User: One phenylalanine on my target, a DUF5076 domain-containing protein from Geodermatophilaceae, is surrounded by both chains of an antibody Fv.

Target: MASGEYKIKLSRDVGLVLFEWLVQHHEEDWAGVPFTHPGELGALALLTGALEKTMVESFDPRYNELLSAARDRLAPEIEPGQE

Starting Fv: VH: QVQLPESGPRLVKPSETLSLTCSVSGESINTRRDSWTWIRQHPGKGLEWIGNIDYKGKTYYSPSLKTRLTISIDTSKNQFYLRLNSATAADTAVYYCARAFEATLLLGRHVITIDVWGQGTTVTVSS VL: DIVMTQSPLSLPVTPGEPASISCRSSQSLLLYDEIHVLDWYLQKPGQSPQLLIYLYLLPFSGVPDRFSGSGSGTYFTLKISRVEAEDVGVYYCMQSFQTSPTFGQGTKVEIK

Predicted starting complex, target first:
């Protein structure tokens, strides 16, 4: 058992949505994200890699379908008429 | 339903450029995680990957073809293209365009799974 | 490049009986100690190829449950538990572990 680690349980929906957000920002070199310390980028990179290694869905050809459904399940309902 | 008809000249003379078009219908060609792929099959032979262009616009070419090969995309027409310069009889094949899912990995790995195939078009390179 | 070698190259079958096709890679396709980057395709006579199995063991949408994949490292197997007449064609394995995907030479499955 590794010393000095946290173990966190995420639903598949949370994992999918978070992974996609992280990957998109990595692809953009985190443009426009206001880091307060470069250690934050380091932590996000390690988190993205951990999700990638765990999530078989990241290799699934239906990824976009699965992601869309996960986003819909996690999103708060948008009230009609608010713009 | 995604459909991928191939089009272009079916007879190409040696030393000329082999040019094919894949018209994508049923989705936008710039959909994230999709990669647009060319594969060929020589007469009586197996499948050979030619190259692809991913959703970020990056191209990947077969090492044996890359000096003659260009793959490009036109998002306004929802099309992607194959150009293979200096054609020889060895380029005679059935050419498929295809959609692949691209797994986006840290460290820039390019893992693909080809999930939709065009019907294929035969190109003959002959005098 | 990773060389993919299929066996057998020709496989005559009797409907209702099992069939097995193997694929061997010149180097390991293992990613993250768990996932093997190996796909299986079927090209039925006169048709384009279609995806059957991805990541060595996962069936693609709409693929009958008589198809299954297995393997590890450098050796992979596609199994058909009961062959049907519609299963004839050429089966290909493909690796995309590296940036240059390569296919096996194909296994032609025919009715005996």
């Amino acid at each position: 058992m590794a010393s000095g680690e946290y173990k966190i349980k995420l639903s598949r929906d949370v994992g999918l949505v978070l992974f996609e957000w992280l990957v998109q920002h990595h692809e953009e070199d985190w443009a426009g994200v206001p880091f307060t310390h470069p250690g934050e980028l380091g932590a996000l990179a390690l988190l993205t890699g951990a999700l990638e290694k765990t999530m078989v869905e990241s290799f699934d050809p239906r990824y976009n379908e699965l992601l869309s459904a996960a986003r819909d399940r996690l999103a708060p309902e948008i009230e009609p008429g608010q713009e | 339903q995604v459909q991928l008809p191939e089009s272009g000249p079916r007879l190409v003379k040696p030393s000329e450029t082999l040019s094919l078009t894949c018209s994508v219908s049923g989705e936008s060609i710039n959909t994230r995680r999709d990669s647009w792929t060319w594969i060929r099959q020589h007469p009586g032979k197996g499948l050979e990957w030619i190259g692809n262009i991913d959703y970020k616009g990056k191209t990947y070419y077969s090492p044996s073809l890359k000096t003659r090969l260009t793959i490009s995309i036109d998002t306004s027409k929802n099309q992607f293209y194959l150009r293979l310069n200096s054609a020889t009889a060895a380029d005679t094949a059935v050419y498929y365009c295809a959609r692949a899912f691209e797994a986006t990995l840290l460290l820039g790995r390019h893992v693909i799974t080809i999930d939709v195939w065009g019907q294929g078009t035969t190109v003959t390179v002959s005098s | 490049d990773i060389v993919m070698t299929q066996s057998p190259l020709s496989l005559p079958v009797t409907p209702g009986e099992p069939a097995s096709i193997s694929c061997r890679s010149s180097q390991s396709l293992l990613l993250y100690d768990e996932i093997h980057v190996l796909d299986w395709y079927l090209q039925k006579p006169g048709q384009s190829p279609q995806l059957l199995i991805y990541l060595y063991l996962l069936p693609f949408s709409g693929v009958p449950d008589r198809f299954s994949g297995s393997g590890s490292g450098t050796y992979f197997t596609l199994k058909i538990s009961r062959v049907e007449a519609e299963d004839v064609g050429v089966y290909y394995c493909m690796q995309s572990f590296q940036t240059s995907p390569t296919f096996g030479q194909g296994t032609k499955v025919e009715i005996k």

Reply: That is Phe59, held between heavy CDR3 and light CDR1 and CDR2. Numbering runs sequentially along each chain; binder residues are marked heavy or light, and the rest are the target's. All structures and outcomes here are computed, not measured.

User: Heavy Arg32 salt-bridges Glu20 and Glu27, touches Gln24 and hydrogen-bonds Asn64 through its backbone; heavy Ala103 touches Phe59. Say whether heavy Arg32→Gln + heavy Ala103→Phe raises binding.

Reply: It doesn't; predicted binding falls sharply. No reliable bound structure emerges, so contacts cannot show which swap is responsible.

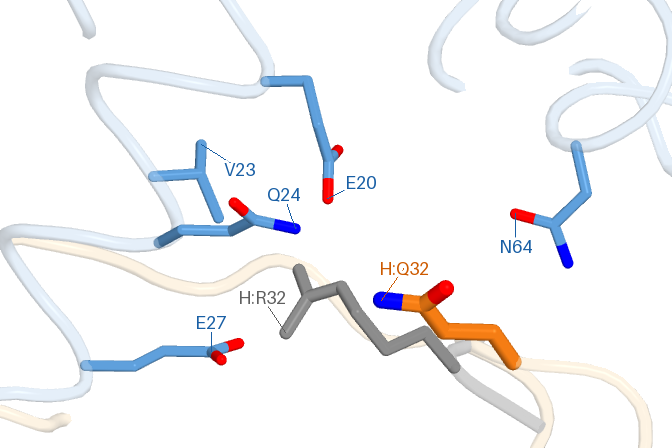
Heavy Arg32→Gln near Glu20 and Glu27, with the old side chain gray, the new orange and target residues blue. Throughout, dashed lines are the polar contacts of just the one model drawn; only those that persist from model to model count as bonds in the text.

User: Heavy Tyr55 hydrogen-bonds Glu27. Is heavy Tyr55→Phe tolerated without loss of affinity?

Reply: Yes, predicted affinity is about unchanged. The Glu27 contact disappears, suggesting it contributes little.

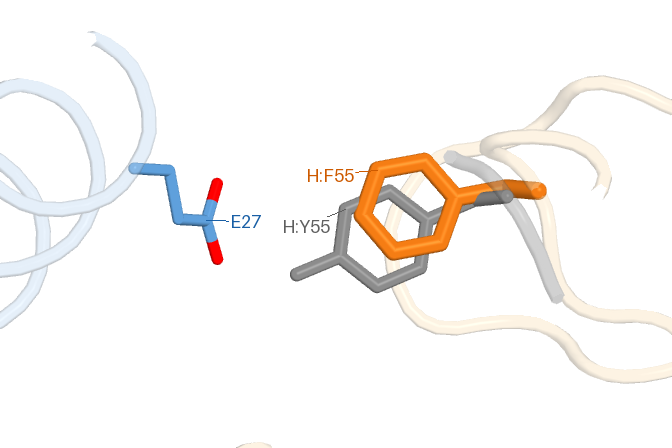
Heavy Tyr55→Phe beside Glu27.

User: Heavy Arg33 salt-bridges Glu20 and hydrogen-bonds Tyr63; light Tyr32 hydrogen-bonds Glu52 and touches Lys53 and Phe59. Would heavy Arg33→Ser + light Tyr32→Met raise or lower binding?

Reply: Lower it greatly, the prediction says. The complex cannot be modelled with confidence; losing the salt bridge may matter, but the swaps are not separated.

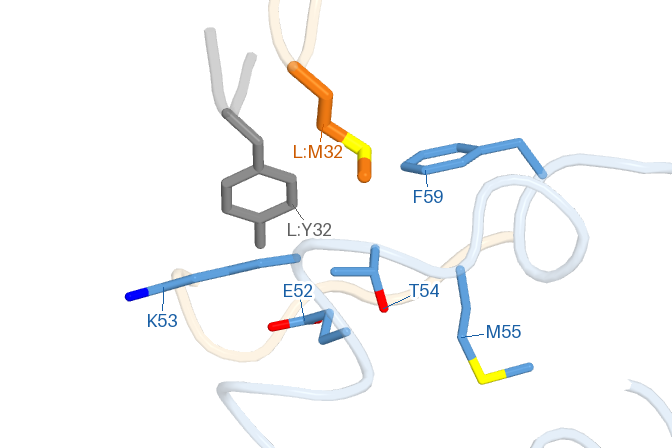
Light Tyr32→Met near Glu52, Lys53 and Phe59.

User: Light Ile35 rests against Phe59. Would one anticipate weaker binding from light Ile35→Lys?

Reply: No, better binding is expected, and this becomes the running best. Lysine touches Phe59 and Val56 and hydrogen-bonds the Lys53 backbone. Its carbon chain probably preserves the packing while its amine reaches a carbonyl.

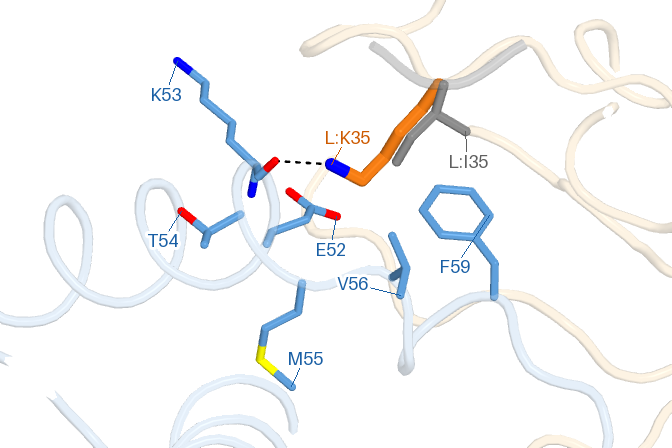
Light Ile35→Lys near Lys53, Val56 and Phe59.

User: Heavy Asp34 grazes Asn64; heavy Phe101 lies against Ser58 through Pro61, and Tyr63. Does heavy Asp34→Glu + heavy Phe101→His bind more tightly or more loosely?

Reply: More tightly, by prediction, and both swaps carry forward. Glutamate still only grazes Asn64, while histidine keeps most of the packing and hydrogen-bonds the Ser58 and Asp60 backbones. A polar ring plausibly suits this exposed backbone, though neither swap is isolated.

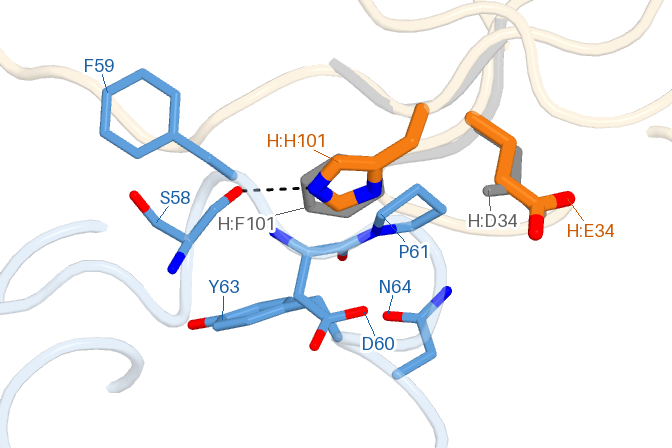
Heavy Asp34→Glu + heavy Phe101→His near Ser58, Asp60 and Asn64.

User: Light Asp33 brushes Lys53 and Thr54. Say whether light Asp33→Lys raises binding.

Reply: It doesn't; predicted binding is flat. Lysine finds no lasting partner, so charge here seems unimportant.

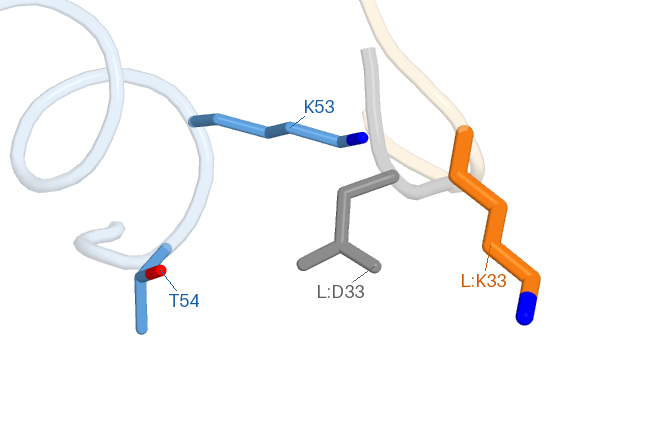
Light Asp33→Lys near Lys53 and Thr54.

User: Heavy His101 bonds to the Ser58 and Asp60 backbones, and heavy Thr113 touches Pro61. Is heavy His101→Arg + heavy Thr113→Trp tolerated?

Reply: No, much of the predicted affinity is lost. No trustworthy structure results; two larger side chains may crowd Pro61.

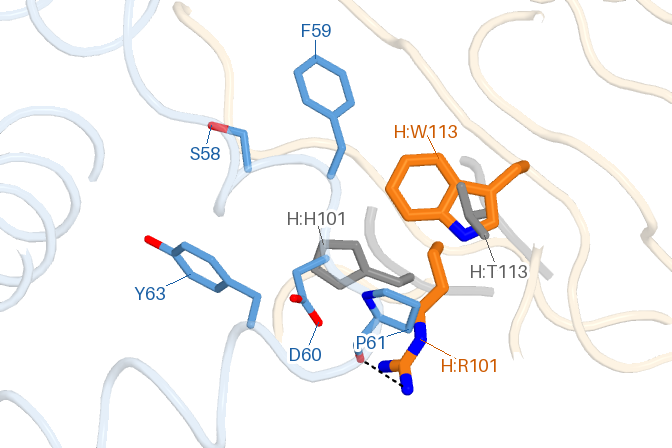
Heavy His101→Arg + heavy Thr113→Trp around Phe59 and Pro61.

User: Light Ser61 just reaches Arg62. Would light Ser61→Ala raise or lower binding?

Reply: Neither is expected. Alanine's contact is equally faint, so the hydroxyl appears dispensable.

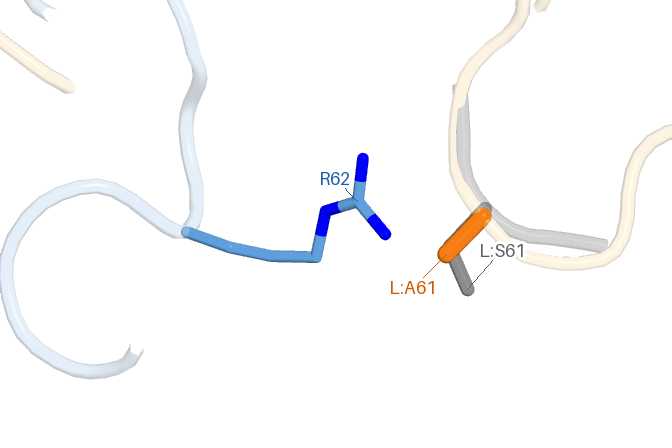
Light Ser61→Ala beside Arg62.

User: Heavy Arg32 engages Glu20, Gln24, Glu27 and Asn64; light Asp33 skims Lys53 and Thr54. Would one anticipate weaker binding from heavy Arg32→Gly + light Asp33→Thr?

Reply: Yes, weaker binding is predicted. Threonine touches Glu52, while glycine loses the salt bridges and the backbone bond to Asn64. Glycine's flexibility may loosen the loop, though either swap could contribute.

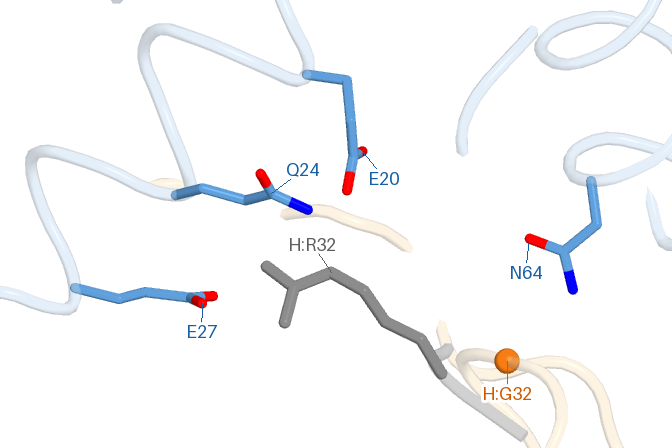
Heavy Arg32→Gly near Glu20, Glu27 and Asn64.

User: Heavy Thr113 touches Pro61; light Tyr54, in the framework, lies along Phe59 through Pro61 and hydrogen-bonds Asp60. Does heavy Thr113→Met + light Tyr54→Gly bind more tightly or more loosely?

Reply: Far more loosely, as modelled. Methionine touches Phe59 and Pro61, but glycine holds nothing, and light Leu55 and light Leu58 lose Val56. Removing the ring is the likelier cause, though unproven.

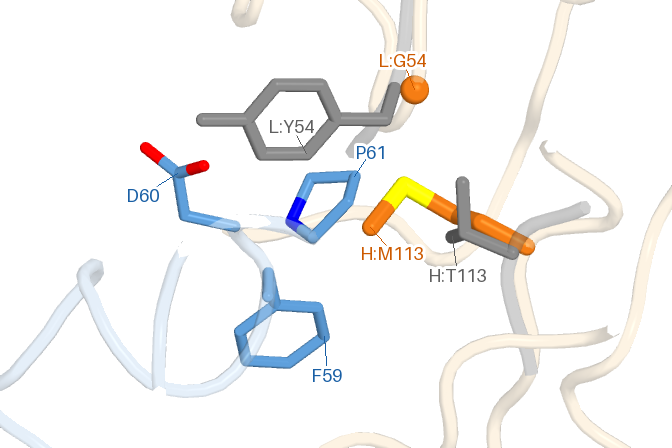
Heavy Thr113→Met + light Tyr54→Gly around Phe59, Asp60 and Pro61.

User: Light Asp33 scarcely meets Lys53 and Thr54. Say whether light Asp33→Glu raises binding.

Reply: It doesn't; computed binding stays level. The longer acid only brushes Lys53, apparently too peripheral to form a useful salt bridge.

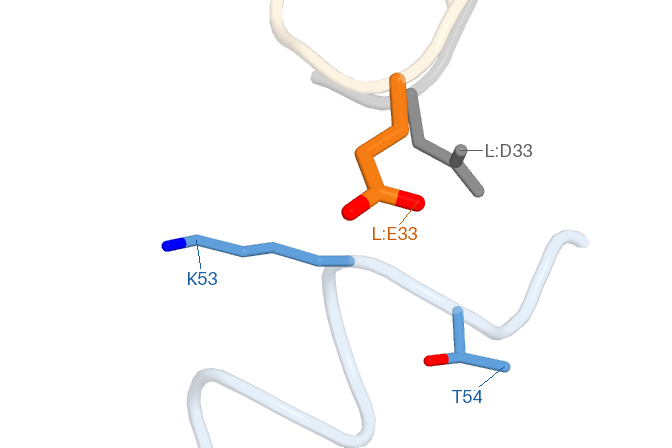
Light Asp33→Glu near Lys53 and Thr54.

User: Heavy Arg32 pairs with Glu20 and Glu27; heavy Leu106 touches His26 and Thr48, its backbone bonding to Glu52. Is heavy Arg32→Lys + heavy Leu106→Ile tolerated?

Reply: Yes, with similar predicted affinity. Isoleucine keeps leucine's contacts, while lysine retains only the backbone bond to Asn64, suggesting those salt bridges are expendable.

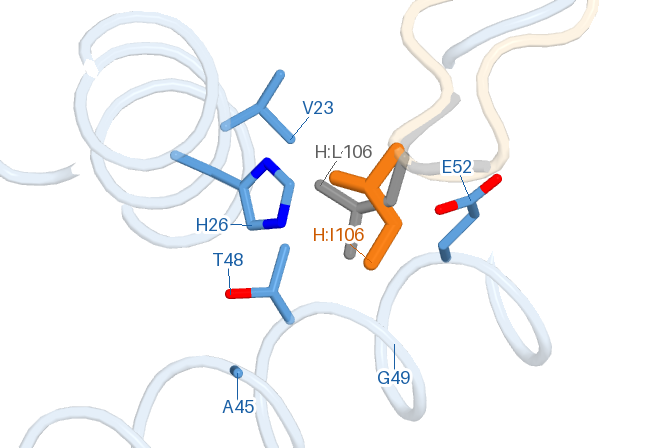
Heavy Leu106→Ile near His26, Thr48 and Glu52.

User: Starting from those same contacts, would heavy Arg32→Ser + heavy Leu106→Thr raise or lower binding?

Reply: Neither; expected binding is about the same. Both backbone bonds survive. Threonine touches Val23 and His26 and adds a hydrogen bond to Glu52, while heavy Thr104 gains Ser58 and Tyr63. These gains may offset losses, or the backbone bonds may matter most.

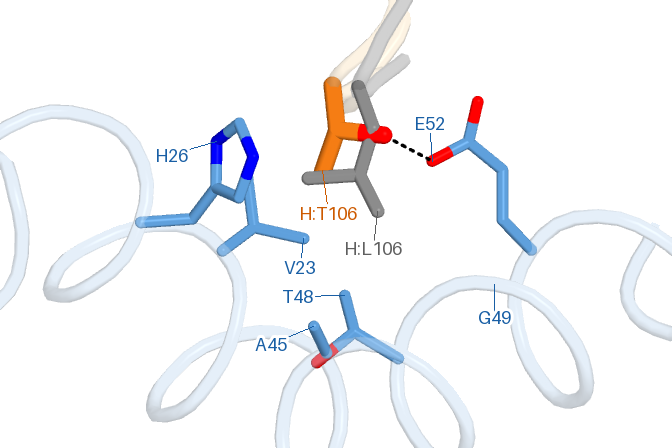
Heavy Leu106→Thr near Val23, His26 and Glu52.

User: Light Phe60 leans on Pro61. Would one anticipate the light Phe60→Ile variant to bind less well?

Reply: No, comparable binding is predicted. Isoleucine also reaches Pro61, so an aromatic ring seems unnecessary.

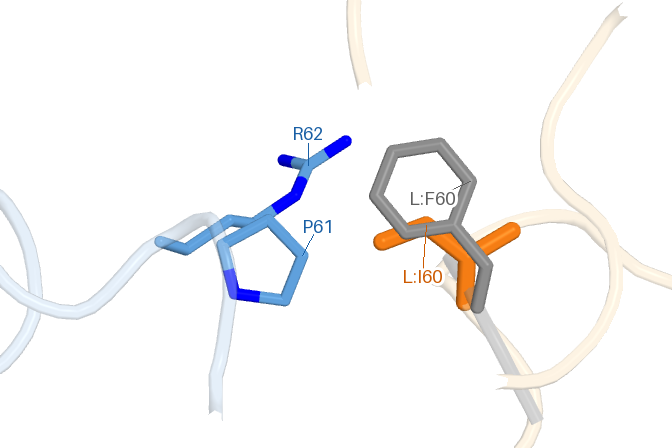
Light Phe60→Ile near Pro61 and Arg62.

User: Heavy Thr104 touches Phe19 and Val23. Does heavy Thr104→Val bind more tightly or more loosely than the running best?

Reply: More tightly, by prediction, so it carries forward. Valine keeps both contacts, adds Ser58 and Tyr63, and forms a backbone-to-backbone hydrogen bond with Ser58, although heavy Arg32 loses Glu20. Replacing a hydroxyl with a methyl probably suits this largely nonpolar patch.

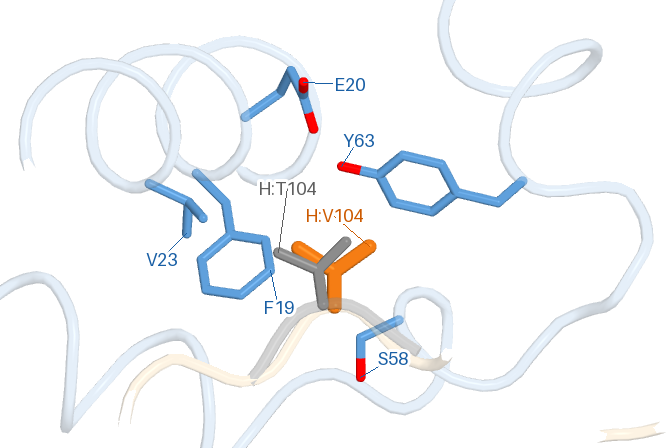
Heavy Thr104→Val among Phe19, Val23, Ser58 and Tyr63.

User: Light Leu58 touches Val56. Say whether light Leu58→Tyr raises binding.

Reply: It doesn't; modelled binding is flat. Tyrosine also touches only Val56, its extra bulk apparently unused.

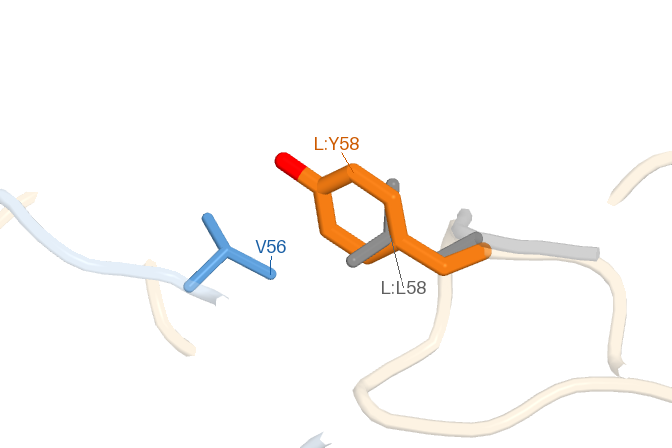
Light Leu58→Tyr beside Val56.

User: Light Tyr32 hydrogen-bonds Glu52 and rests against Lys53. Is light Tyr32→Glu tolerated?

Reply: Yes, predicted affinity holds. Glutamate merely grazes Lys53, but light Lys35 gains hydrogen bonds to the Glu52 and Met55 backbones, which may compensate.

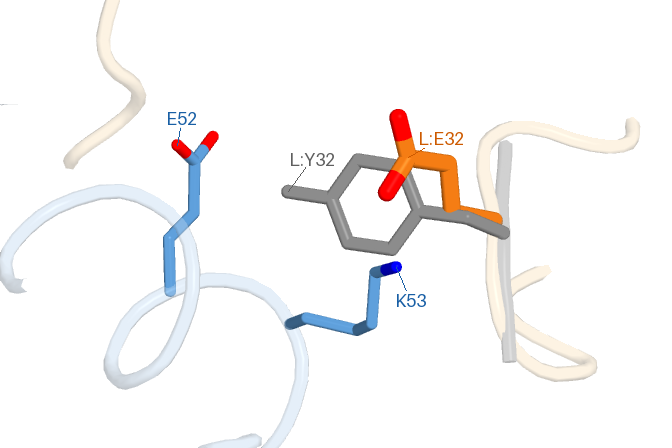
Light Tyr32→Glu near Glu52 and Lys53.

User: Light Phe60 sits against Pro61. Would light Phe60→Tyr raise or lower binding?

Reply: Neither, according to the prediction. The ring stays on Pro61 and light Ser61 settles against Arg62, seemingly adding little.

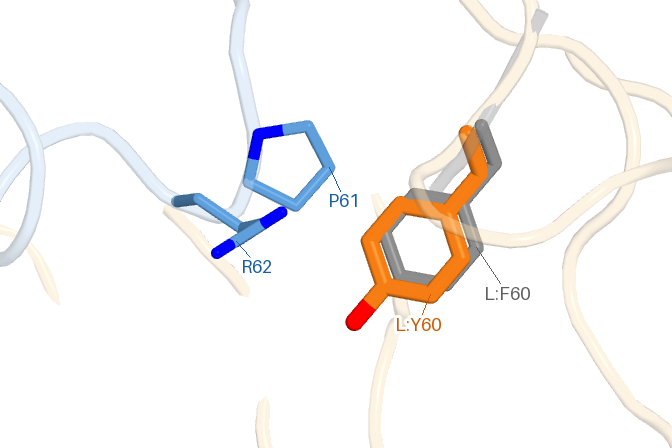
Light Phe60→Tyr near Pro61 and Arg62.

User: Which design is best overall?

Reply: The one carrying light Ile35→Lys + heavy Asp34→Glu + heavy Phe101→His + heavy Thr104→Val. It is predicted to bind far better than the start, with moderate confidence in the modelled interface.

Final Fv: VH: QVQLPESGPRLVKPSETLSLTCSVSGESINTRRESWTWIRQHPGKGLEWIGNIDYKGKTYYSPSLKTRLTISIDTSKNQFYLRLNSATAADTAVYYCARAHEAVLLLGRHVITIDVWGQGTTVTVSS VL: DIVMTQSPLSLPVTPGEPASISCRSSQSLLLYDEKHVLDWYLQKPGQSPQLLIYLYLLPFSGVPDRFSGSGSGTYFTLKISRVEAEDVGVYYCMQSFQTSPTFGQGTKVEIK

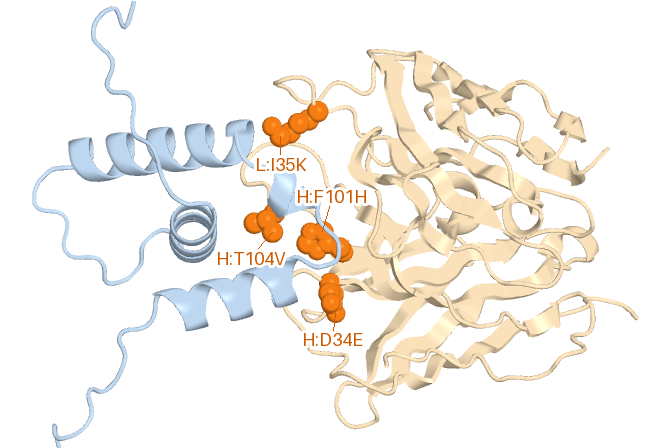
The final complex, target pale blue and binder pale orange, with side chains that differ from the start as orange spheres.

User: What does this target want from a binder?

Reply: The predictions favor nonpolar packing around Phe59 and Pro61, combined with hydrogen bonds to nearby target backbone. Heavy Ala103, heavy Leu105, heavy Val111, light Leu31 and light Leu55 enclose Phe59, and the ring of light Tyr54 spans Phe59 through Pro61. Light Lys35 and heavy His101 both pack and bond to backbone, though the histidine's benefit is seen only alongside heavy Glu34. Heavy Val104 supplies a small hydrophobic side chain for Phe19 and Val23.

The swaps at light 58, 60 and 61 and the charged swaps at light 33 make little predicted difference. Heavy 32 can give up its salt bridges in variants that keep its backbone bond to Asn64.

Every predicted loss comes from paired swaps, so the cautions are tentative: avoid glycine at heavy 32 or light 54, removing heavy Arg33, and crowding the Phe59 and Pro61 region with arginine at heavy 101 or large aromatics at heavy 103 or 113.